The target is the mRNA interferase YafQ from Actinomycetota: MLKPDYTAAFQRDIKKLKRKHADLRPLKEVIRLVLEDTADSKEALRRRHRAHTLTGDLNGVLECHIGNAGGWLLLWIRDDGTAMFMRTGSHDELLGK

The starting antibody Fv, its heavy chain (HC) and light chain (LC) each numbered sequentially: VH: QVQLQQWGAGLLKPSETLSLTCAVYGGSFSNYEWSWIRQPPGKGLEWIGEILGPDSPYYNPSLKSRVTMSVDTSKNQFSLKVSSVTAADTAVYFCARDSLRPNAIDVWGKGTTVTVSS VL: QSVLTQPPSASGTPGQRVSISCSGSSSNIGSSSVWWYQQLPGTAPKLLIFRNNKRPSGVPDRFSGSKSGTSASLAISGLRSEDEADYYCAATDSSDLGTVFGTGTKVTVL

The predicted pose of the binder on its target:
């Protein structure tokens, strides 16, 4: 199990989703898979949530998709037994155009 | 490497509006938060706020009623306005980049000295 | 907004170890990563430590950070004359999710 850490930006993103009345249950499930950090949970992230490593300015940041629609992203890094959750929200909000 | 160049009026009278601009060179503008921090003469750092895009500003609560930040993505610029200035707003104002990686304010402008007279 | 308290000054001779404390609360250091910034005279601040104890590229390993409970510490081992600067801790305030800076510590090399 990884220890969670949540950035200020992530917490602001969560506040925004709550104001929009978003269902956070899909996000909570993905966070659980990230924190489990087992072979099975990593495979679920890759297969069901398209988890992958970003390149360029965000090299080393992990990205995956929340829910079935595919427009909701989660960004995190893994470091030293910790998962730091960086951002969550739409592609345009997180990565720009 | 990324560089921040900042400018704006350095001498103001009480009740005027402070207006500063920061331009981003040598790196991406999108995908970062952009911050303003100030430092009164001989004193410590005070975070003013930060902004990702036009709909996502966050401000220091003690300044929130007087502060507006904006972004111009076509020019790779972001701006600060502080209304109704007083002598307490005299400071060096820094623009800065807040990066996801490393998770920190990691690039700073050189600062603009703003003096509120009278 | 909350304040992070630092001693106003600290001093040492070349080669010594100097530590700077940063005291906060459960609403900032207790629930946040801690950053440290170095400000040399007449310059903008520079990132020194992030995520409590990590150094960006180019920062010597004689700078180290730690966090325990609602307090943090920066240590400078092998003190050098070029370390004479102001040092600021920072954290996120949990109530407004903004950044709060410490009061600052001037390090003097004797």
């Amino acid at each position: 199990m990884l220890k969670p850490d949540y950035t200020a930006a992530f917490q602001r993103d969560i506040k925004k989703l709550k104001r929009k009345h978003a269902d956070l249950r899909p996000l909570k499930e993905v966070i659980r898979l990230v924190l489990e950090d087992t072979a099975d949970s990593k495979e679920a992230l890759r297969r069901r949530h398209r988890a992958h490593t970003l390149t360029g300015d965000l090299n080393g940041v992990l990205e995956c998709h929340i829910g079935n629609a595919g427009g909701w992203l989660l960004l995190w890094i893994r470091d030293d037994g910790t998962a730091m959750f960086m951002r969550t929200g739409s592609h345009d909000e997180l990565l720009g155009k | 490497q990324v560089q921040l160049q900042q400018w704006g009026a350095g001498l103001l009278k009480p009740s005027e509006t402070l207006s500063l601009t920061c331009a981003v060179y040598g790196g991406s503008f999108s995908n970062y938060e952009w911050s303003w921090i100030r430092q009164p003469p001989g004193k410590g750092l005070e975070w003013i706020g930060e902004i990702l895009g036009p709909d996502s500003p966050y401000y220091n609560p003690s300044l929130k009623s007087r502060v507006t930040m904006s972004v111009d993505t076509s020019k790779n610029q972001f701006s600060l306005k502080v209304s109704s200035v007083t002598a307490a707003d005299t400071a060096v104002y820094f623009c800065a980049r807040d990066s996801l990686r490393p998770n920190a304010i990691d690039v700073w402008g050189k600062g603009t000295t703003v003096t509120v007279s009278s | 907004q909350s304040v992070l308290t630092q001693p106003p000054s600290a001093s040492g001779t070349p080669g010594q170890r100097v530590s700077i404390s940063c005291s906060g609360s459960s609403s900032n250091i207790g629930s946040s990563s801690v950053w440290w910034y170095q400000q040399l005279p007449g310059t903008a601040p520079k990132l020194l430590i992030f995520r409590n104890n990590k150094r960006p590229s180019g920062v010597p390993d004689r700078f180290s950070g730690s966090k325990s409970g609602t307090s943090a510490s920066l240590a400078i081992s092998g003190l050098r004359s070029e370390d004479e600067a102001d040092y600021y801790c920072a954290a996120t305030d949990s109530s407004d999710l903004g950044t709060v800076f410490g009061t600052g510590t001037k390090v003097t090399v004797l």

All structures and mutation effects here come from computational prediction, not from measurement.

What happens on mutating HC tyrosine 32, serine 56 and leucine 100 to glutamate? HC Tyr32 hydrogen-bonds to target Asp57, HC Ser56 grazes target Lys16, and HC Leu100 rests against target Leu58, Met86 and Arg87.

Prediction: The variant is strongly deleterious, so the starting design stays. No reliable pose emerges, but carboxylates probably suit neither acidic Asp57 nor the nonpolar patch around Met86.

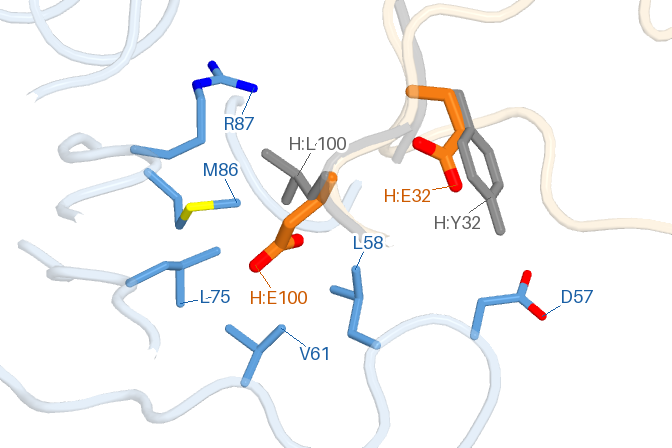
HC leucine 100 and tyrosine 32 to glutamate, overlaid on the earlier pose, with old side chains gray, new ones orange and target residues, including Asp57 and Met86, blue. Only one of the repeated predictions is pictured each time, with dashes for its possible hydrogen bonds; the text follows the consensus of the predictions, so the two can differ.

HC Ser30 skims target Gly96, and LC Ser32 has no stable contact. What follows from HC serine 30 to arginine with LC serine 32 to asparagine?

Prediction: The pair is beneficial and is carried forward. LC Asn32 and LC Ser94 now hydrogen-bond to target Gln11, and HC Asn103 meets target Thr7. HC Arg30 only brushes the target, so the bonds to Gln11 are the likelier explanation, though neither mutation is tested alone.

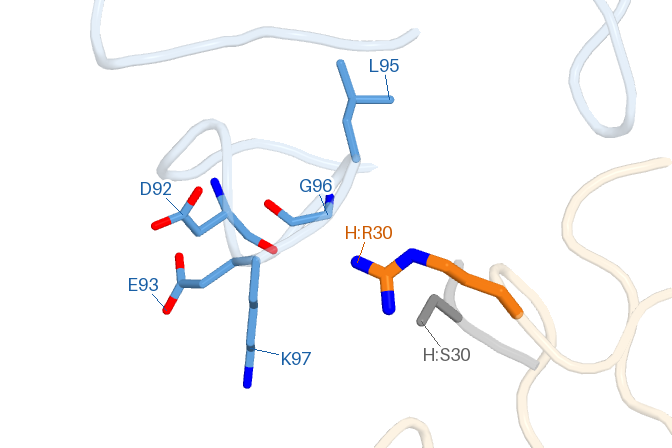
HC serine 30 to arginine, near target Leu95 and Gly96.

How do HC leucine 100 to methionine and LC serine 33 to tyrosine fare? The leucine lies against target Met86 and Arg87, and the serine hydrogen-bonds to target Asp5.

Prediction: They are strongly deleterious and are dropped. HC Met100 retains only Met86, while LC Tyr33 leans on Asp5 and bonds to the target's Pro4 backbone. Despite new contacts elsewhere, LC contacts with target Ala8, Gln11 and Met84 are lost, suggesting a shifted fit.

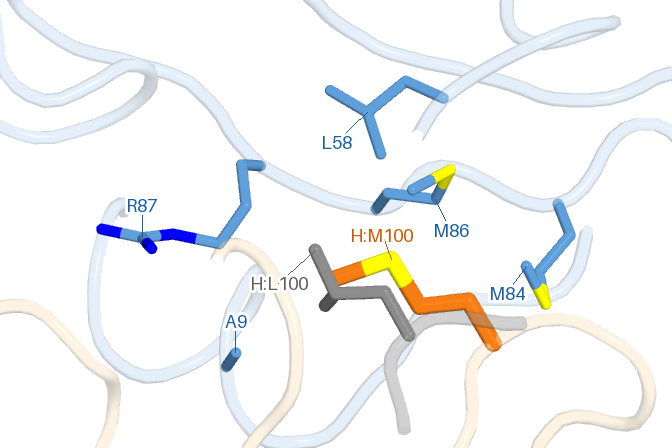
HC leucine 100 to methionine, near target Met86 and Arg87.

HC Asn31 touches target Leu58, and LC Lys54 forms a salt bridge with target Asp80. What about HC asparagine 31 to serine plus LC lysine 54 to threonine?

Prediction: This variant is deleterious and is not kept. HC Ser31 still touches Leu58, but the short, uncharged LC Thr54 loses the bridge, which is the probable cost.

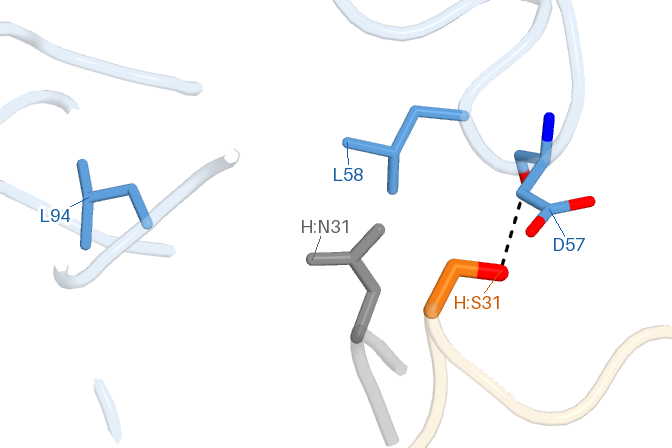
HC asparagine 31 to serine, beside target Asp57, Leu58 and Leu94.

What is the effect of HC arginine 101 to lysine with LC glycine 98 to asparagine? The arginine hydrogen-bonds to the target's Asn59 backbone, and the glycine just reaches target Arg12.

Prediction: The effect is beneficial, and both mutations stay. HC Lys101 preserves the bond and adds packing against target Ile77, while LC Asn98 has no lasting contact. The slimmer lysine may fit this site better.

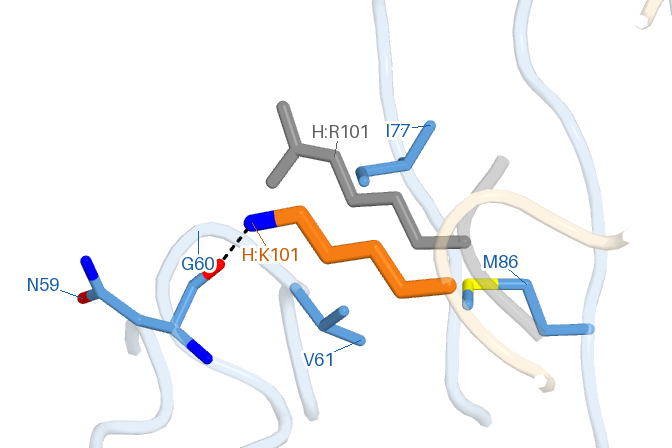
HC arginine 101 to lysine, near target Asn59 and Ile77.

HC Glu50 pairs with target Arg12, HC Leu100 contacts target Leu58, Met86 and Arg87, and LC Leu97 lies along target Gln11 and Arg12, with a backbone hydrogen bond to the latter. What comes of HC glutamate 50 to arginine, HC leucine 100 to glutamine and LC leucine 97 to aspartate?

Prediction: The combination is strongly deleterious and is discarded. The antibody cannot be placed with confidence; repulsion from Arg12 and lost nonpolar packing are plausible causes.

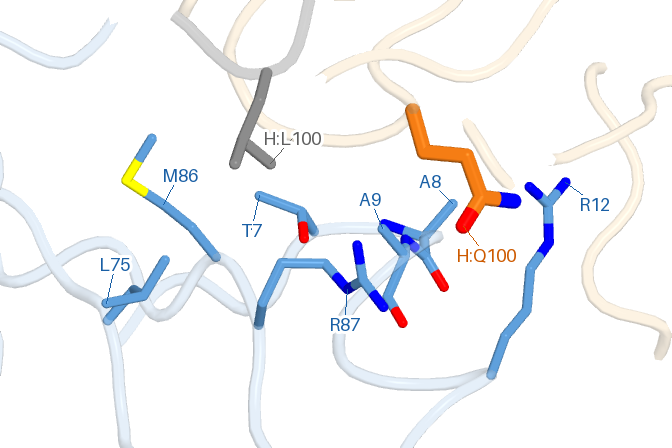
HC leucine 100 to glutamine, overlaid on the earlier pose near target Met86 and Arg87.

What about HC glycine 53 to glutamate, HC aspartate 98 to glycine and HC proline 102 to leucine? None of the old residues contacts the target consistently.

Prediction: Together they are beneficial, giving the best design so far. HC Glu53 forms a salt bridge with target Arg87, against which HC Leu52 now packs. HC Lys101 gains target Val61 and the Asp57 backbone. Charge pairing probably helps, and HC Gly98 and Leu102, without steady contacts themselves, may reshape their loop.

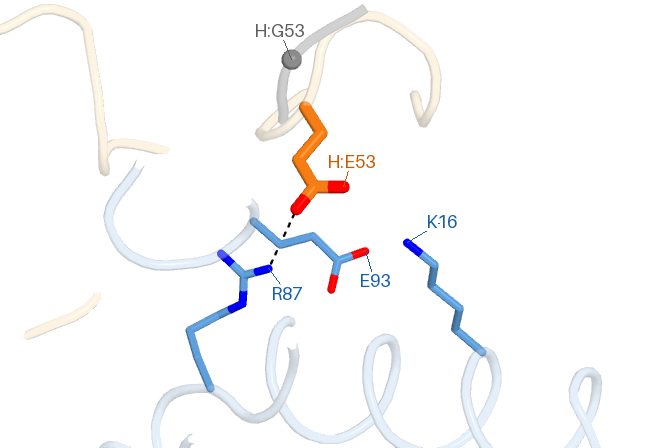
HC glycine 53 to glutamate, near target Lys16, Arg87 and Glu93.

With HC Leu52 against target Arg87 and LC Asn32 bonded to target Gln11, how do HC leucine 52 to phenylalanine and LC asparagine 32 to aspartate fare?

Prediction: They are strongly deleterious and are left behind. HC Phe52 still meets Arg87, but the HC Glu53 bridge disappears, as do the hydrogen bonds to Gln11. LC Asp32 sits near target Asp5, which likely repels it.

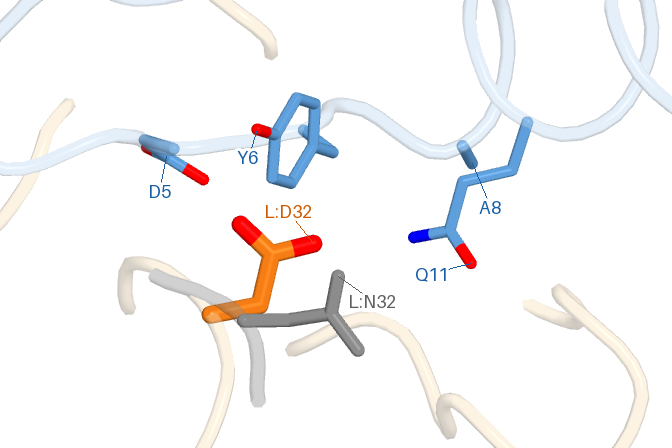
LC asparagine 32 to aspartate, near target Asp5 and Gln11.

What results from HC tyrosine 58 to phenylalanine, HC leucine 100 to phenylalanine and LC asparagine 32 to glutamine? On the target, the tyrosine contacts Arg12, the leucine Met86 and Arg87, and the asparagine Gln11.

Prediction: The result is deleterious, and none is retained. Each replacement keeps those partners, and HC Phe100 adds target Ala9. However, HC Leu52 and Glu53 lose Arg87, perhaps because the added ring disturbs its surroundings.

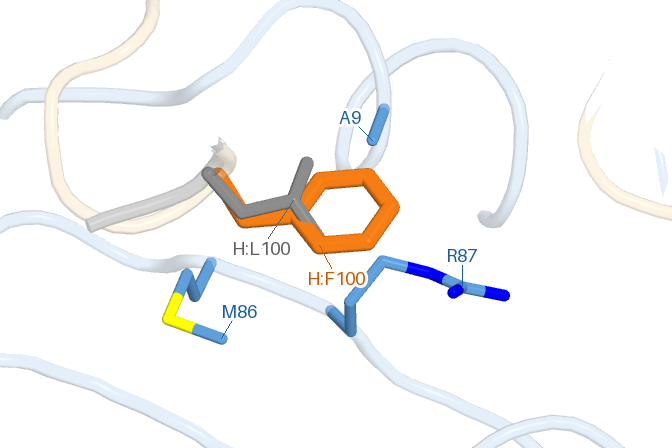
HC leucine 100 to phenylalanine, beside target Ala9, Met86 and Arg87.

What if HC leucine 100 to phenylalanine comes instead with HC tyrosine 58 to leucine and LC arginine 51 to lysine? The HC residues start with the same contacts, while LC Arg51 bridges to target Asp79 and rests on target Met84.

Prediction: This set is strongly deleterious and is dropped. LC Lys51 holds Asp79 but loses Met84, HC Phe100 trades Arg87 for target Thr7 and Ala9, and HC Leu58 hardly reaches target Arg12. Thinner packing around both target arginines may contribute.

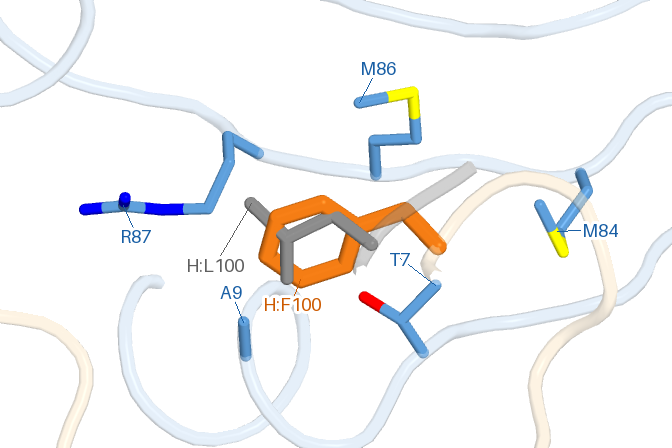
HC leucine 100 to phenylalanine, near target Thr7, Ala9 and Met86.

HC Leu100 touches target Met86 and Arg87, HC Asn103 touches target Thr7 and Met84, and LC Asn32 bonds to target Gln11. What follows from HC leucine 100 to tryptophan, HC asparagine 103 to serine and LC asparagine 32 to leucine?

Prediction: The variant is deleterious and is set aside. HC Trp100 also reaches target Leu58, Leu75 and Leu94, but HC Ser103 merely grazes Thr7. LC Leu32 settles on target Thr7 and Ala8, and the bonds to Gln11 vanish. The added packing apparently cannot offset these losses.

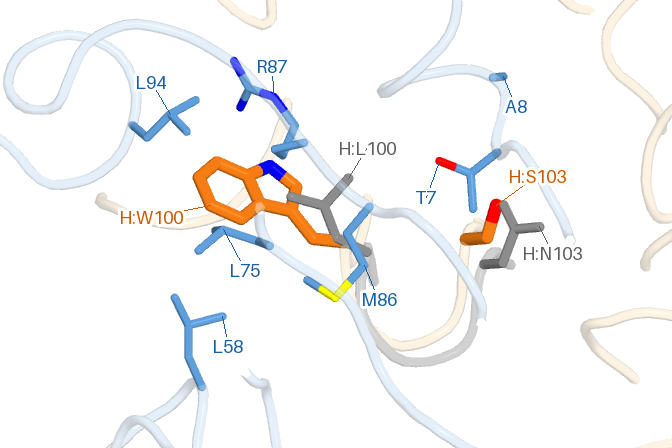
HC leucine 100 to tryptophan and asparagine 103 to serine, near target Thr7, Leu58 and Met86.

How do HC glutamate 53 to threonine and LC serine 33 to arginine perform? The glutamate pairs with target Arg87, and the serine now only skims target Asp5.

Prediction: They are deleterious and are not adopted. LC Arg33 gains a salt bridge with Asp5, but HC Thr53 loses Arg87, and LC Thr92 and Ser94 release target Ala8 and Gln11. The new bridge seems a poor exchange.

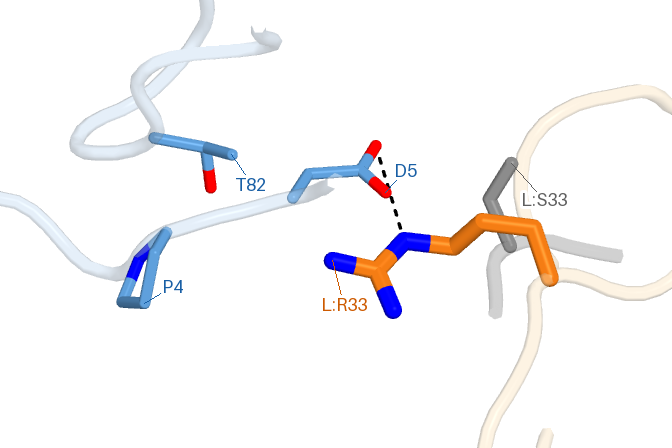
LC serine 33 to arginine, near target Pro4, Asp5 and Thr82.

HC Asn31 now brushes target Leu58 and Leu94, while HC Leu100 sits against target Met86 and Arg87. What about HC asparagine 31 to glycine with HC leucine 100 to threonine?

Prediction: The pair is neutral, leaving the best design so far unchanged. HC Gly31 has no stable contact, and HC Thr100 packs against target Ala9 instead. Other contacts fade too, so the contacts do not readily explain this tolerance.

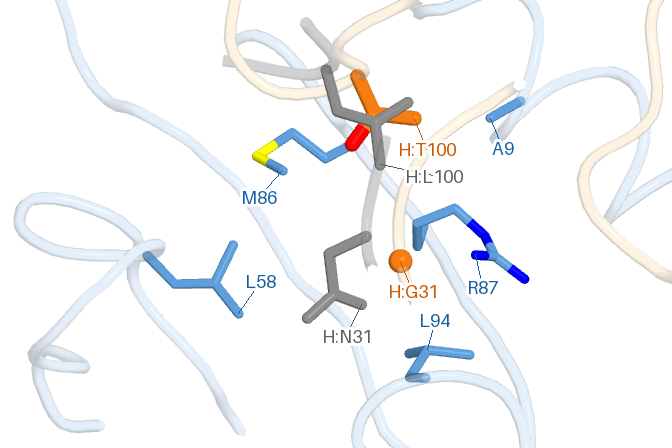
HC leucine 100 to threonine and asparagine 31 to glycine, near target Ala9, Leu58 and Met86.

What do HC tyrosine 58 to arginine and LC threonine 92 to isoleucine do? The tyrosine lies against target Arg12, and the threonine against target Ala8.

Prediction: Their effect is deleterious, so neither stays. Both contacts persist, but HC Arg58 brings positive charge beside Arg12, which loses its packing with HC Glu50. Repulsion is the likely reason.

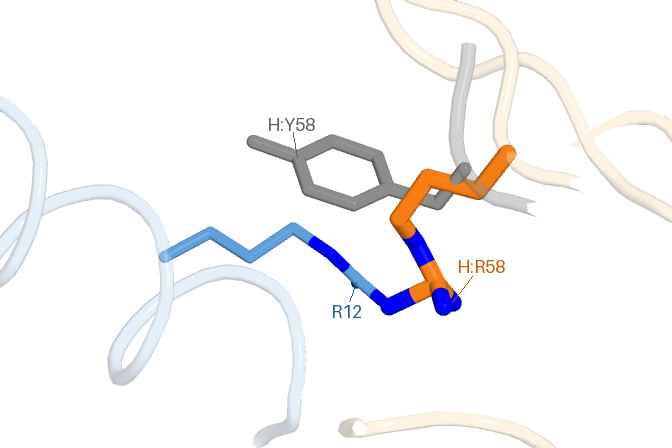
HC tyrosine 58 to arginine, beside target Arg12.

HC Glu33 and Glu50 form salt bridges with target Arg12, and LC Ser94 hydrogen-bonds to target Gln11. What comes of HC glutamate 33 to tyrosine, HC glutamate 50 to glutamine and LC serine 94 to tryptophan?

Prediction: The variant is strongly deleterious and is discarded. HC Tyr33 makes no steady contact, while HC Gln50 and LC Trp94 only graze the former partners. Losing both acids at Arg12 probably matters, as may the lost bond to Gln11.

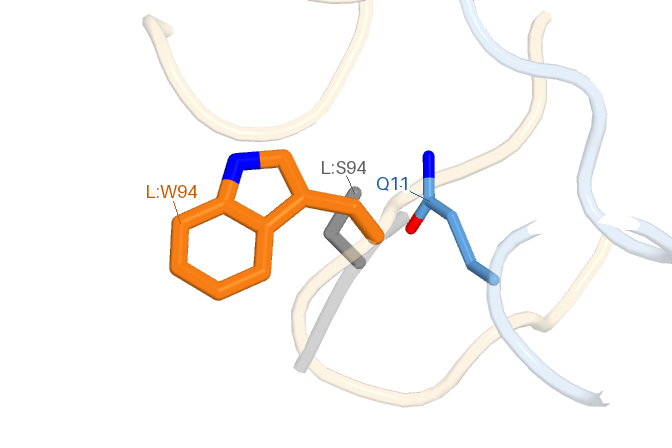
LC serine 94 to tryptophan, beside target Gln11.

What happens with HC serine 28 to proline and HC glutamate 33 to proline? The serine hydrogen-bonds to target Asp57, and the glutamate pairs with target Arg12.

Prediction: The change is neutral and is not carried forward. HC Pro28 rests against Asp57, and HC Pro33 loses the bridge. That bridge appears dispensable, perhaps because HC Glu50 still pairs with Arg12.

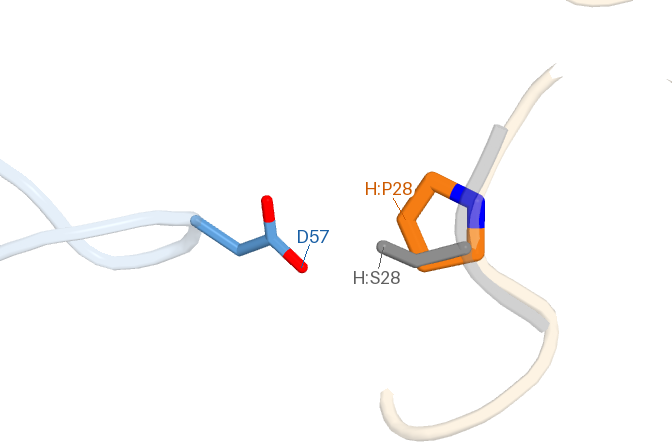
HC serine 28 to proline, beside target Asp57.

The best design overall combines HC serine 30 to arginine, glycine 53 to glutamate, aspartate 98 to glycine, arginine 101 to lysine and proline 102 to leucine with LC serine 32 to asparagine and glycine 98 to asparagine. It is predicted to be far better than the start, with a confidently modelled interface.

Its sequence: VH: QVQLQQWGAGLLKPSETLSLTCAVYGGSFRNYEWSWIRQPPGKGLEWIGEILEPDSPYYNPSLKSRVTMSVDTSKNQFSLKVSSVTAADTAVYFCARGSLKLNAIDVWGKGTTVTVSS VL: QSVLTQPPSASGTPGQRVSISCSGSSSNIGSNSVWWYQQLPGTAPKLLIFRNNKRPSGVPDRFSGSKSGTSASLAISGLRSEDEADYYCAATDSSDLNTVFGTGTKVTVL

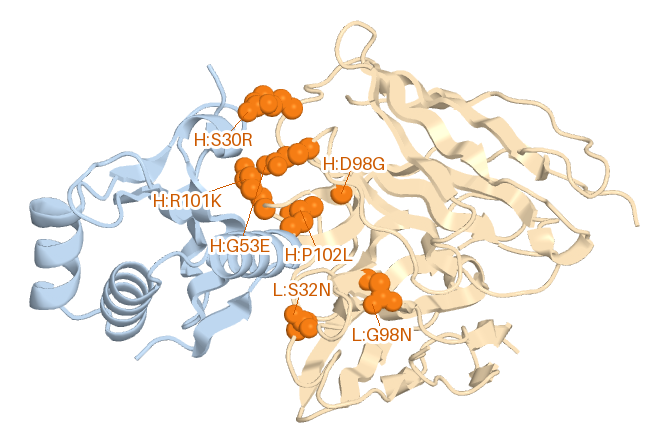
The whole final complex, with the target pale blue, the binder pale orange and side chains that differ from the start as orange spheres.

Because mutations come in groups, preferences at single positions are inferences. The predictions favor acids facing the target's arginines: HC Glu50 at Arg12, supported by an aromatic ring at HC 58, and HC Glu53 at Arg87. They favor basic LC Arg51 and Lys54 opposite target Asp79 and Asp80, and compact, uncharged hydrogen-bonding residues, LC Asn32 and Ser94, at target Gln11. HC Lys101 bonds to the target backbone at Asp57 and Asn59, while HC Asn103 and LC Leu97 supply packing. At HC 100, leucine suits the patch around target Met86 and threonine appears tolerated, whereas longer or aromatic replacements occur only in deleterious variants.

The predictions disfavor positive charge beside target Arg12, negative charge beside target Asp5, and extra bulk gained at the expense of the polar contacts with target Gln11 and Arg87.